Designing a minibinder for a Parenemella sanctibonifatiensis amino acid transporter

This site is made mostly of loops, which mix exposed backbone groups with hydrophobic and charged side chains. A helical binder has to cover the nonpolar patches while finding partners for the polar groups it takes away from water.

The target is an amino acid transporter from Parenemella sanctibonifatiensis, possibly just one domain of it: MNLDDVIEMVSGMMRPYPRSWWIAGGWAVDCHAGRETRAHGDVDIMMDARDNAELFELLAGRGPRLRTSRTGEEEPWDGRHLPAGPYVVRVDVDGVLFEFLPSLFEGREWVFPRGSHGIRRDRDEFNLETPVGVPCAPPEVVLLYKSRQLVPKDNEDFATLLPVLSSSQRAWLAGTLKDDHPWKGELGD

The starting binder has 89 residues: MTAAEIAREARRIDRRLRELVALERANGVDVDSEEYDGTSYRLLSALLIMQTAPLPDQRRALRSARRLLRRFERQVRRQVRRARRRAAR

Structure prediction before any mutation:
């Protein structure tokens, strides 16, 4: 499955969804780069955790499953209200796994789901135009998640996105990293 | 419970949540370490959901928020104790 296939599939699937949504995870890297950068797996889609009813209306006929991120346990999802956090909603669409990531927006801010929830980004930063014309999570937010894992493909993704980050995006991401984080030197100057 | 009563409880829980977060910070708890359960994040989410959901859902979210707050209090006490021991070495 290539980037054009993913864009077509996501656009078609999400067309009736009446709320904001954003491609996230590995495919968001390709969206911001405007090209295929490496092999990616599941399609991750971020959405406001408060929009569970609208998400369920979208997914009800597709057998949505609720999965907890730590245990990996899955159960059928009946549309019940979910707190943002360790839950994802999963569906299989034409052999592709989609993961919907309920996310917390407090007022005008997206809130990072780790720690004391002090890491935040203005919702207006989610209104980026991308080369591919679909909504994507900001590249600095995508990289923030990857900065907490630091497997080899995360370093590849960092290298891919570094040239497309604005000065403001670099400064924000750097401010979210500990002083000894390996990416911090690359962002500062 | 009425919506007004739920709103009052939500404000009390929110105040306590912020006190506990401040306690973590004051004691140098590393909130970016291997903390995966996201209890404080889930608690904040429940409080915000209480503002927009229909009343029965608000009542369910309040019950969840109370449970999450107790869990977070226990977590913070453990983390602060651990951080204080590290600082004393």
């Amino acid at each position: 499955m290539n980037l054009d296939d993913v864009i077509e599939m996501v656009s078609g699937m999400m067309r009736p969804y009446p709320r904001s949504w954003w491609i996230a995870g590995g495919w968001a890297v390709d969206c911001h780069a405007g090209r295929e950068t490496r092999a990616h797996g599941d399609v991750d889609i971020m959405m406001d955790a408060r929009d569970n009813a609208e998400l369920f209306e979208l997914l009800a006929g597709r057998g949505p499953r609720l999965r907890t991120s730590r245990t990996g346990e899955e159960e059928p999802w009946d549309g019940r209200h979910l707190p943002a956090g360790p839950y994802v909603v999963r569906v299989d669409v034409d052999g592709v796994l989609f993961e919907f990531l309920p996310s917390l927006f407090e007022g005008r801010e997206w809130v990072f789901p780790r720690g004391s929830h002090g890491i935040r980004r203005d919702r207006d930063e989610f209104n980026l135009e991308t080369p591919v014309g679909v909504p994507c999570a900001p590249p600095e937010v995508v990289l923030l998640y990857k900065s907490r894992q630091l497997v080899p493909k995360d370093n590849e993704d960092f290298a891919t996105l570094l040239p497309v980050l604005s000065s403001s995006q670099r400064a924000w991401l750097a401010g979210t990293l500990k002083d000894d984080h390996p990416w911090k030197g690359e962002l500062g100057d | 419970m009425t919506a007004a009563e739920i709103a009052r409880e939500a404000r009390r829980i929110d105040r306590r949540l912020r006190e506990l977060v401040a306690l973590e910070r004051a004691n140098g708890v590393d909130v970016d370490s291997e903390e995966y359960d996201g209890t404080s994040y889930r608690l904040l989410s429940a409080l915000l959901i209480m503002q927009t959901a229909p009343l029965p859902d608000q009542r369910r979210a309040l019950r969840s928020a109370r449970r999450l707050l107790r869990r977070f209090e226990r977590q913070v006490r453990r983390q602060v104790r651990r951080a204080r021991r590290r600082a004393a070495r």

All structures and outcomes here come from computation, and none from experiment. Edits are always to the binder, and each variant is compared with the reference, the best design up to that point.

1. What does L17I+S40N do to the starting design? Prediction: It underperforms in silico. In helix 1, position 17 only grazes target H117 either way. In helix 2, S40 hydrogen-bonds to the target's G115 backbone, whereas the longer N40 bonds to the S116 backbone. Binder Y41 and R42 lose packing on target A84 and P86, which may outweigh the new contacts.

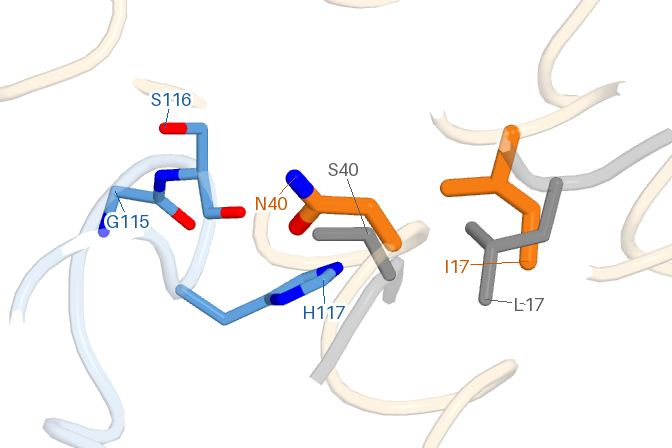
S40N and L17I near target G115, S116 and H117, with old side chains gray, new ones orange and target residues blue. Each close-up shows one of several predicted models, with close polar atoms joined by dashes; the discussion ignores those that don't recur across predictions.

2. How does Y41F+L44I, both in helix 2, fare? Prediction: The effect is strongly negative, and the model cannot place the binder reliably. Y41 normally nestles among target A84, G85, L104 and V111 to P113 and hydrogen-bonds to the L104 backbone, while L44 rests on target L104, E106 and H117. Removing the hydroxyl or adding a β-branch could each be responsible.

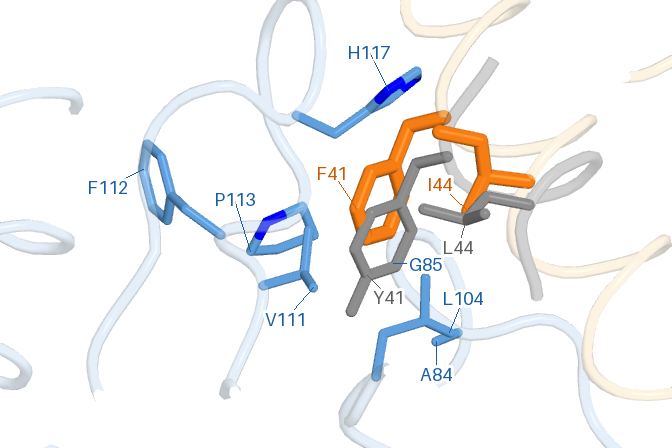
Y41F and L44I with target A84, G85, L104, V111 to P113 and H117.

3. What follows from V31P+I49P? Prediction: Binding is far less likely, by the model, which finds no convincing arrangement. V31, in the first loop, had leaned on target S116, and I49, in helix 2, on target H81. Proline lacks a backbone NH and may distort either segment.

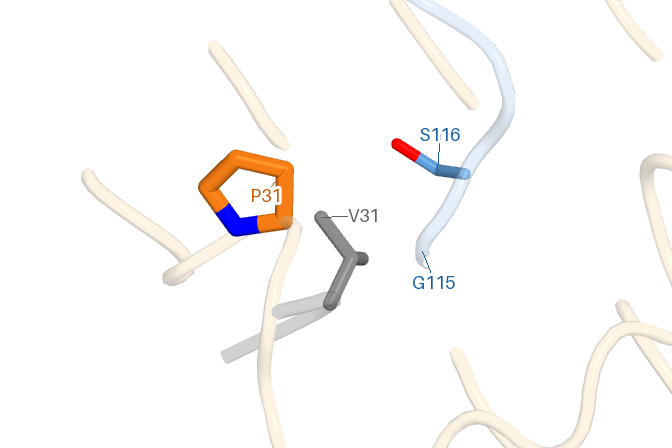
V31P beside target G115 and S116.

4. What is the effect of E24Q+L48Q? Prediction: The pair is expected to enhance affinity and becomes the reference. In helix 2, L48 lay against target L104 and E106; Q48 instead meets target R50 and hydrogen-bonds to the F105 backbone. An amide plausibly suits this polar edge better. Q24, in helix 1, makes no lasting contact, though removing its charge may contribute.

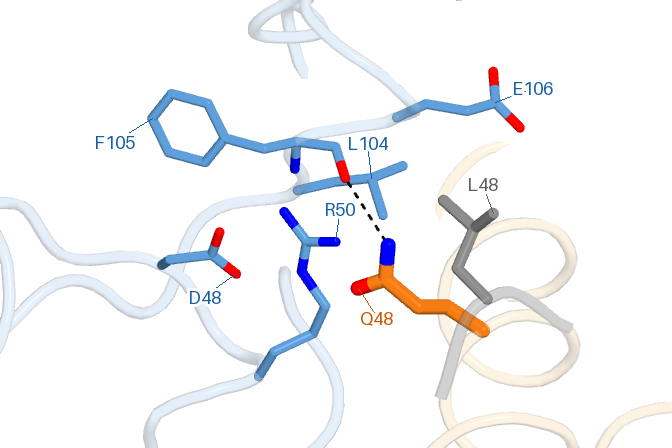
L48Q with target D48, R50, L104, F105 and E106.

5. How does V31G+L44R compare? Prediction: It outperforms the reference in silico and replaces it. G31 trades valine's packing on target G115 and S116 for a backbone-to-backbone hydrogen bond with S116. R44 keeps leucine's contact with target L104 and reaches the S116 backbone, despite the positive target R120 nearby. Binder Q24 and R25 also engage target S116 and H117, suggesting a closer fit around this loop.

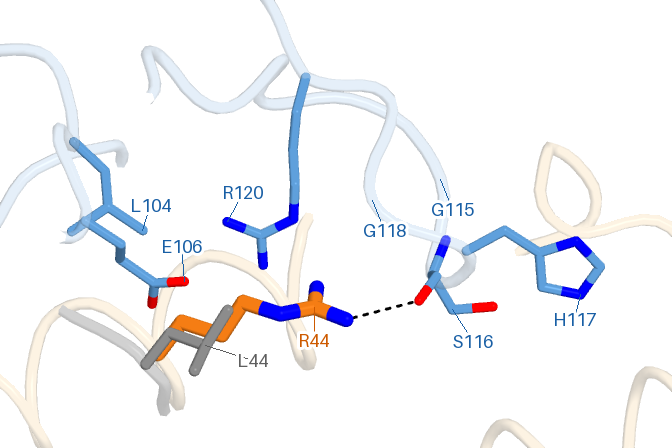
L44R with target L104, E106, G115 to G118 and R120.

6. What happens with Q24R+A53H? Prediction: These edits are expected to hurt badly. R24 gives up glutamine's hydrogen bond to target S116. In the loop after helix 2, A53 sat against target H81, but the bulkier histidine contacts target N52 and L82. Binder Y41 and S45 both lose target A84, which suggests that the helix shifts.

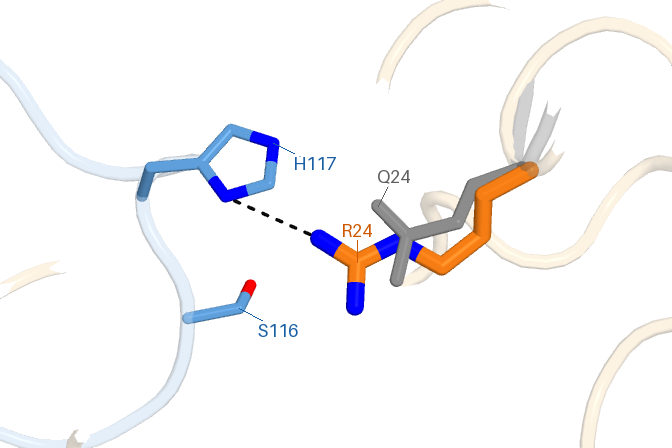
Q24R near target S116 and H117, with the old binder laid onto the new pose.

7. Does R42N+R71E make a difference? Prediction: The effect is roughly neutral, and the reference stays. R42 in helix 2 and R71 in helix 3 both lay near the like-charged target R70. N42 now touches target P86, and E71 finds no stable partner. That repulsion apparently costs little.

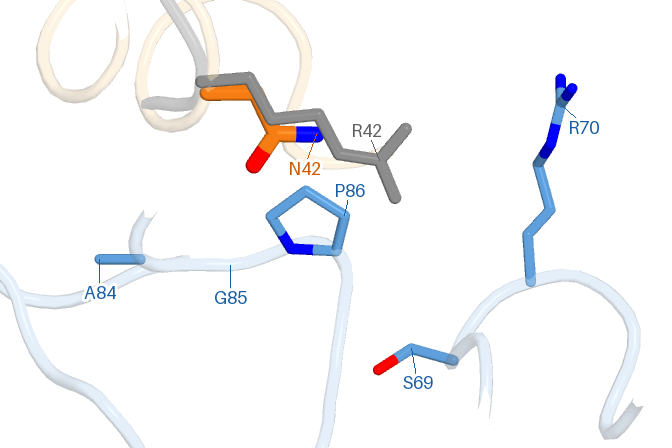
R42N with target S69, R70 and A84 to P86.

8. Where does D30F+Y41V lead? Prediction: It is expected to reduce affinity sharply. F30, in the first loop, forfeits aspartate's salt bridge to target K178. The short V41 retains only target L104 and P113 from tyrosine's pocket and loses its hydrogen bond. Either loss could matter.

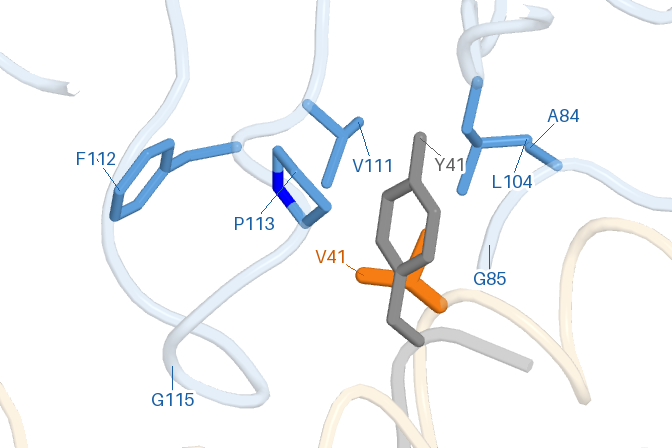
Y41V with target A84, G85, L104, V111 to P113 and G115.

9. What comes of E34V+R44L+Q48M? Prediction: The variant underperforms by a wide margin in silico. Loop position 34 has no persistent contact before or after. L44 and M48 both touch target L104, but the hydrogen bonds to the target's S116 and F105 backbones vanish. Hydrophobic contact seems a poor substitute for them.

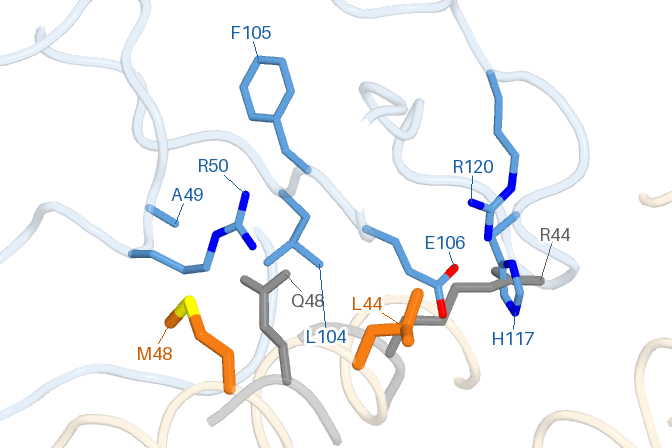
R44L and Q48M with target A49, R50, L104 to E106, H117 and R120.

10. How does helix 2 respond to R44M+S45T+I49S? Prediction: The model makes binding less likely. M44 still covers target L104 but cannot replace arginine's bond to S116. T45 moves serine's hydrogen bond from the target's A84 backbone to G85, and S49 exchanges isoleucine's packing on target H81 and P83 for L82. The individual costs cannot be separated.

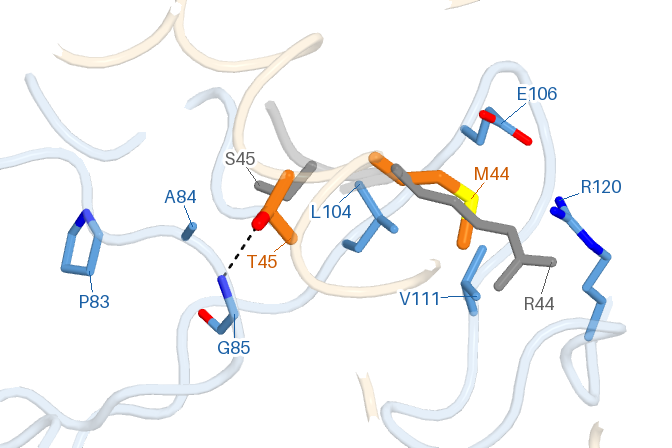
R44M and S45T with target P83 to G85, L104, E106, V111 and R120.

11. What about D37R+S45R? Prediction: The effect is markedly negative. Loop residue D37 only brushed target R70, and R37 puts a like charge beside it. R45 loses serine's bond to the target's A84 backbone and makes only glancing contacts, while binder Y41 leaves target A84 and G85. Arginine is probably too large for position 45.

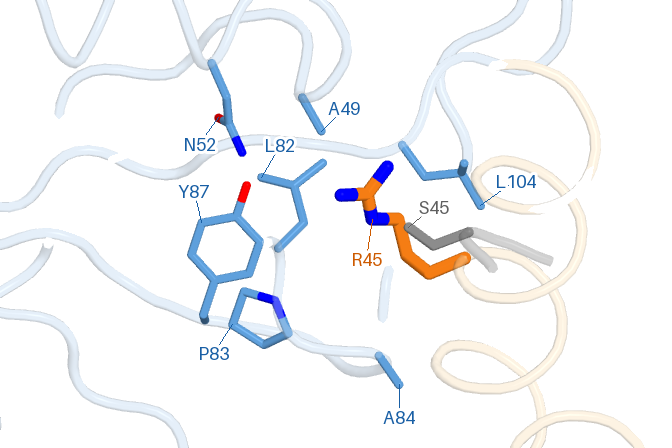
S45R with target A49, N52, L82 to A84, Y87 and L104.

12. What does V21I+Y36D+T52Y bring? Prediction: The combination is expected to help and is carried forward as the reference. Loop position 36 and helix 2 position 52 previously had no regular partners. Now D36 hydrogen-bonds to the target's G115 backbone, and the broad ring of Y52 lies against target R50 and H81. In helix 1, I21 touches target H117 more lightly than valine did, so the other edits are the likelier contributors.

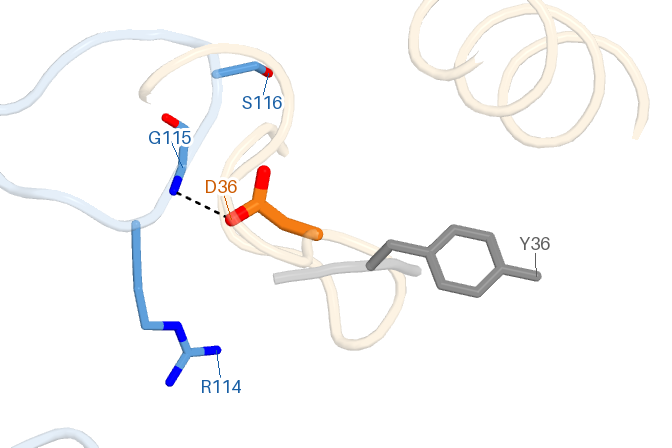
Y36D near target R114, G115 and S116, with the old binder laid onto the new pose.

13. Does A46N+Q51H alter the picture? Prediction: Affinity is expected to stay about level, so neither edit is kept. Both helix 2 positions were free of the target. N46 just skims target P83, and H51 remains unengaged.

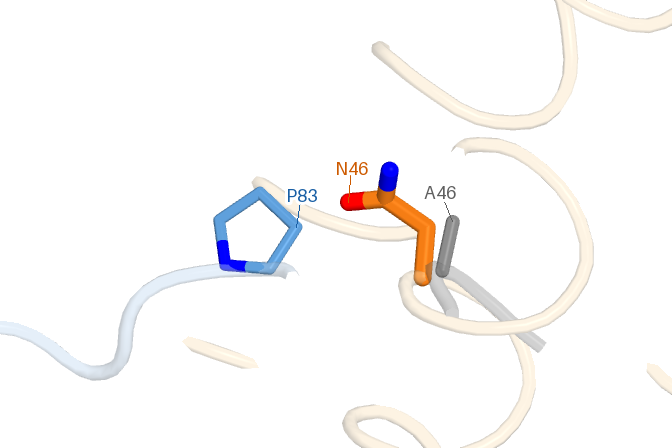
A46N beside target P83.

14. What results from R8A+R42Q+Q51H? Prediction: The variant is on a par with the reference in silico and is not adopted. Position 8, in helix 1, and position 51 stay clear of the target. Q42 keeps arginine's contact with target P86, adds G85 and removes the like charge near R70, again without evident benefit.

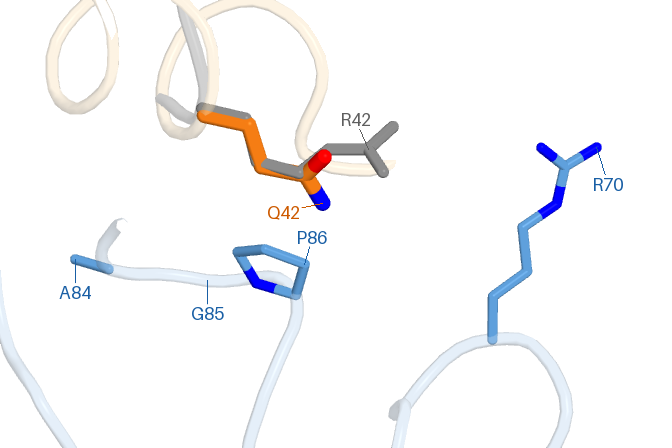
R42Q with target R70 and A84 to P86.

15. How does G31R+Y41D+A53N perform? Prediction: It is much less likely to bind, by the model, and no dependable complex emerges. G31 had bonded to the target's S116 backbone, Y41 had filled the pocket by target L104, and A53 had touched target H81. Putting a small charged group in that largely nonpolar pocket is a plausible cause, though the other edits may share the blame.

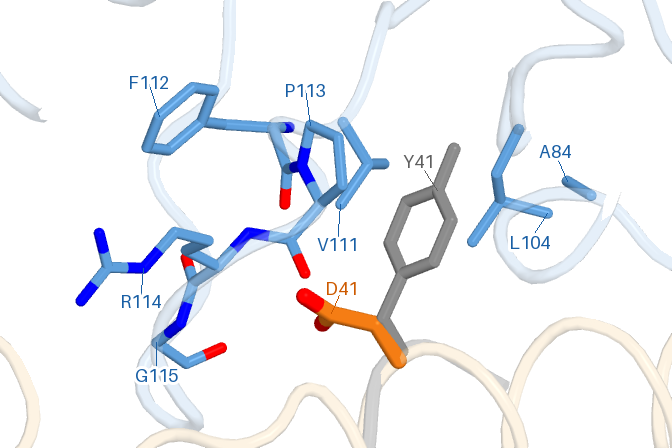
Y41D with target A84, L104 and V111 to G115, the variant laid onto the earlier design's pose.

The best design is variant 12, which carries V21I+E24Q+V31G+Y36D+L44R+L48Q+T52Y. It far outperforms the start in silico, and its interface is modelled with confidence: MTAAEIAREARRIDRRLRELIALQRANGVDGDSEEDDGTSYRLRSALQIMQYAPLPDQRRALRSARRLLRRFERQVRRQVRRARRRAAR

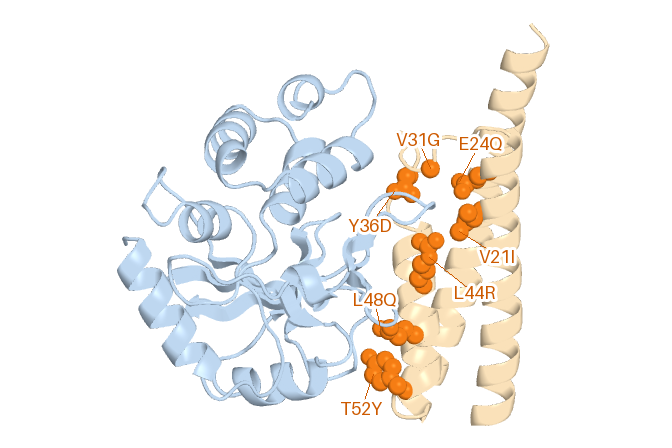
The whole final complex, with the target pale blue, the binder pale orange and side chains that differ from the start as orange spheres.

What does this target want? The predictions favor tyrosine at binder position 41, filling the pocket around target A84, L104 and P113, with a small serine at 45 bonded to the A84 backbone. Around this core they favor hydrogen bonds to target backbone: binder G31 and R44 to S116, D36 to G115, and Q48 to F105. At the margins, binder Q24 bonds to target S116 and H117, D30 and D32 pair with target K178 and R148, and Y52, A53 and D57 gather around target H81. Binder positions 42, 46 and 51 appear tolerant.

The predictions argue against replacing Y41, adding bulk at 45 or 53, placing proline at 31 or 49, and making 44 and 48 hydrophobic. Every variant combines edits, so these preferences for single positions remain inferences.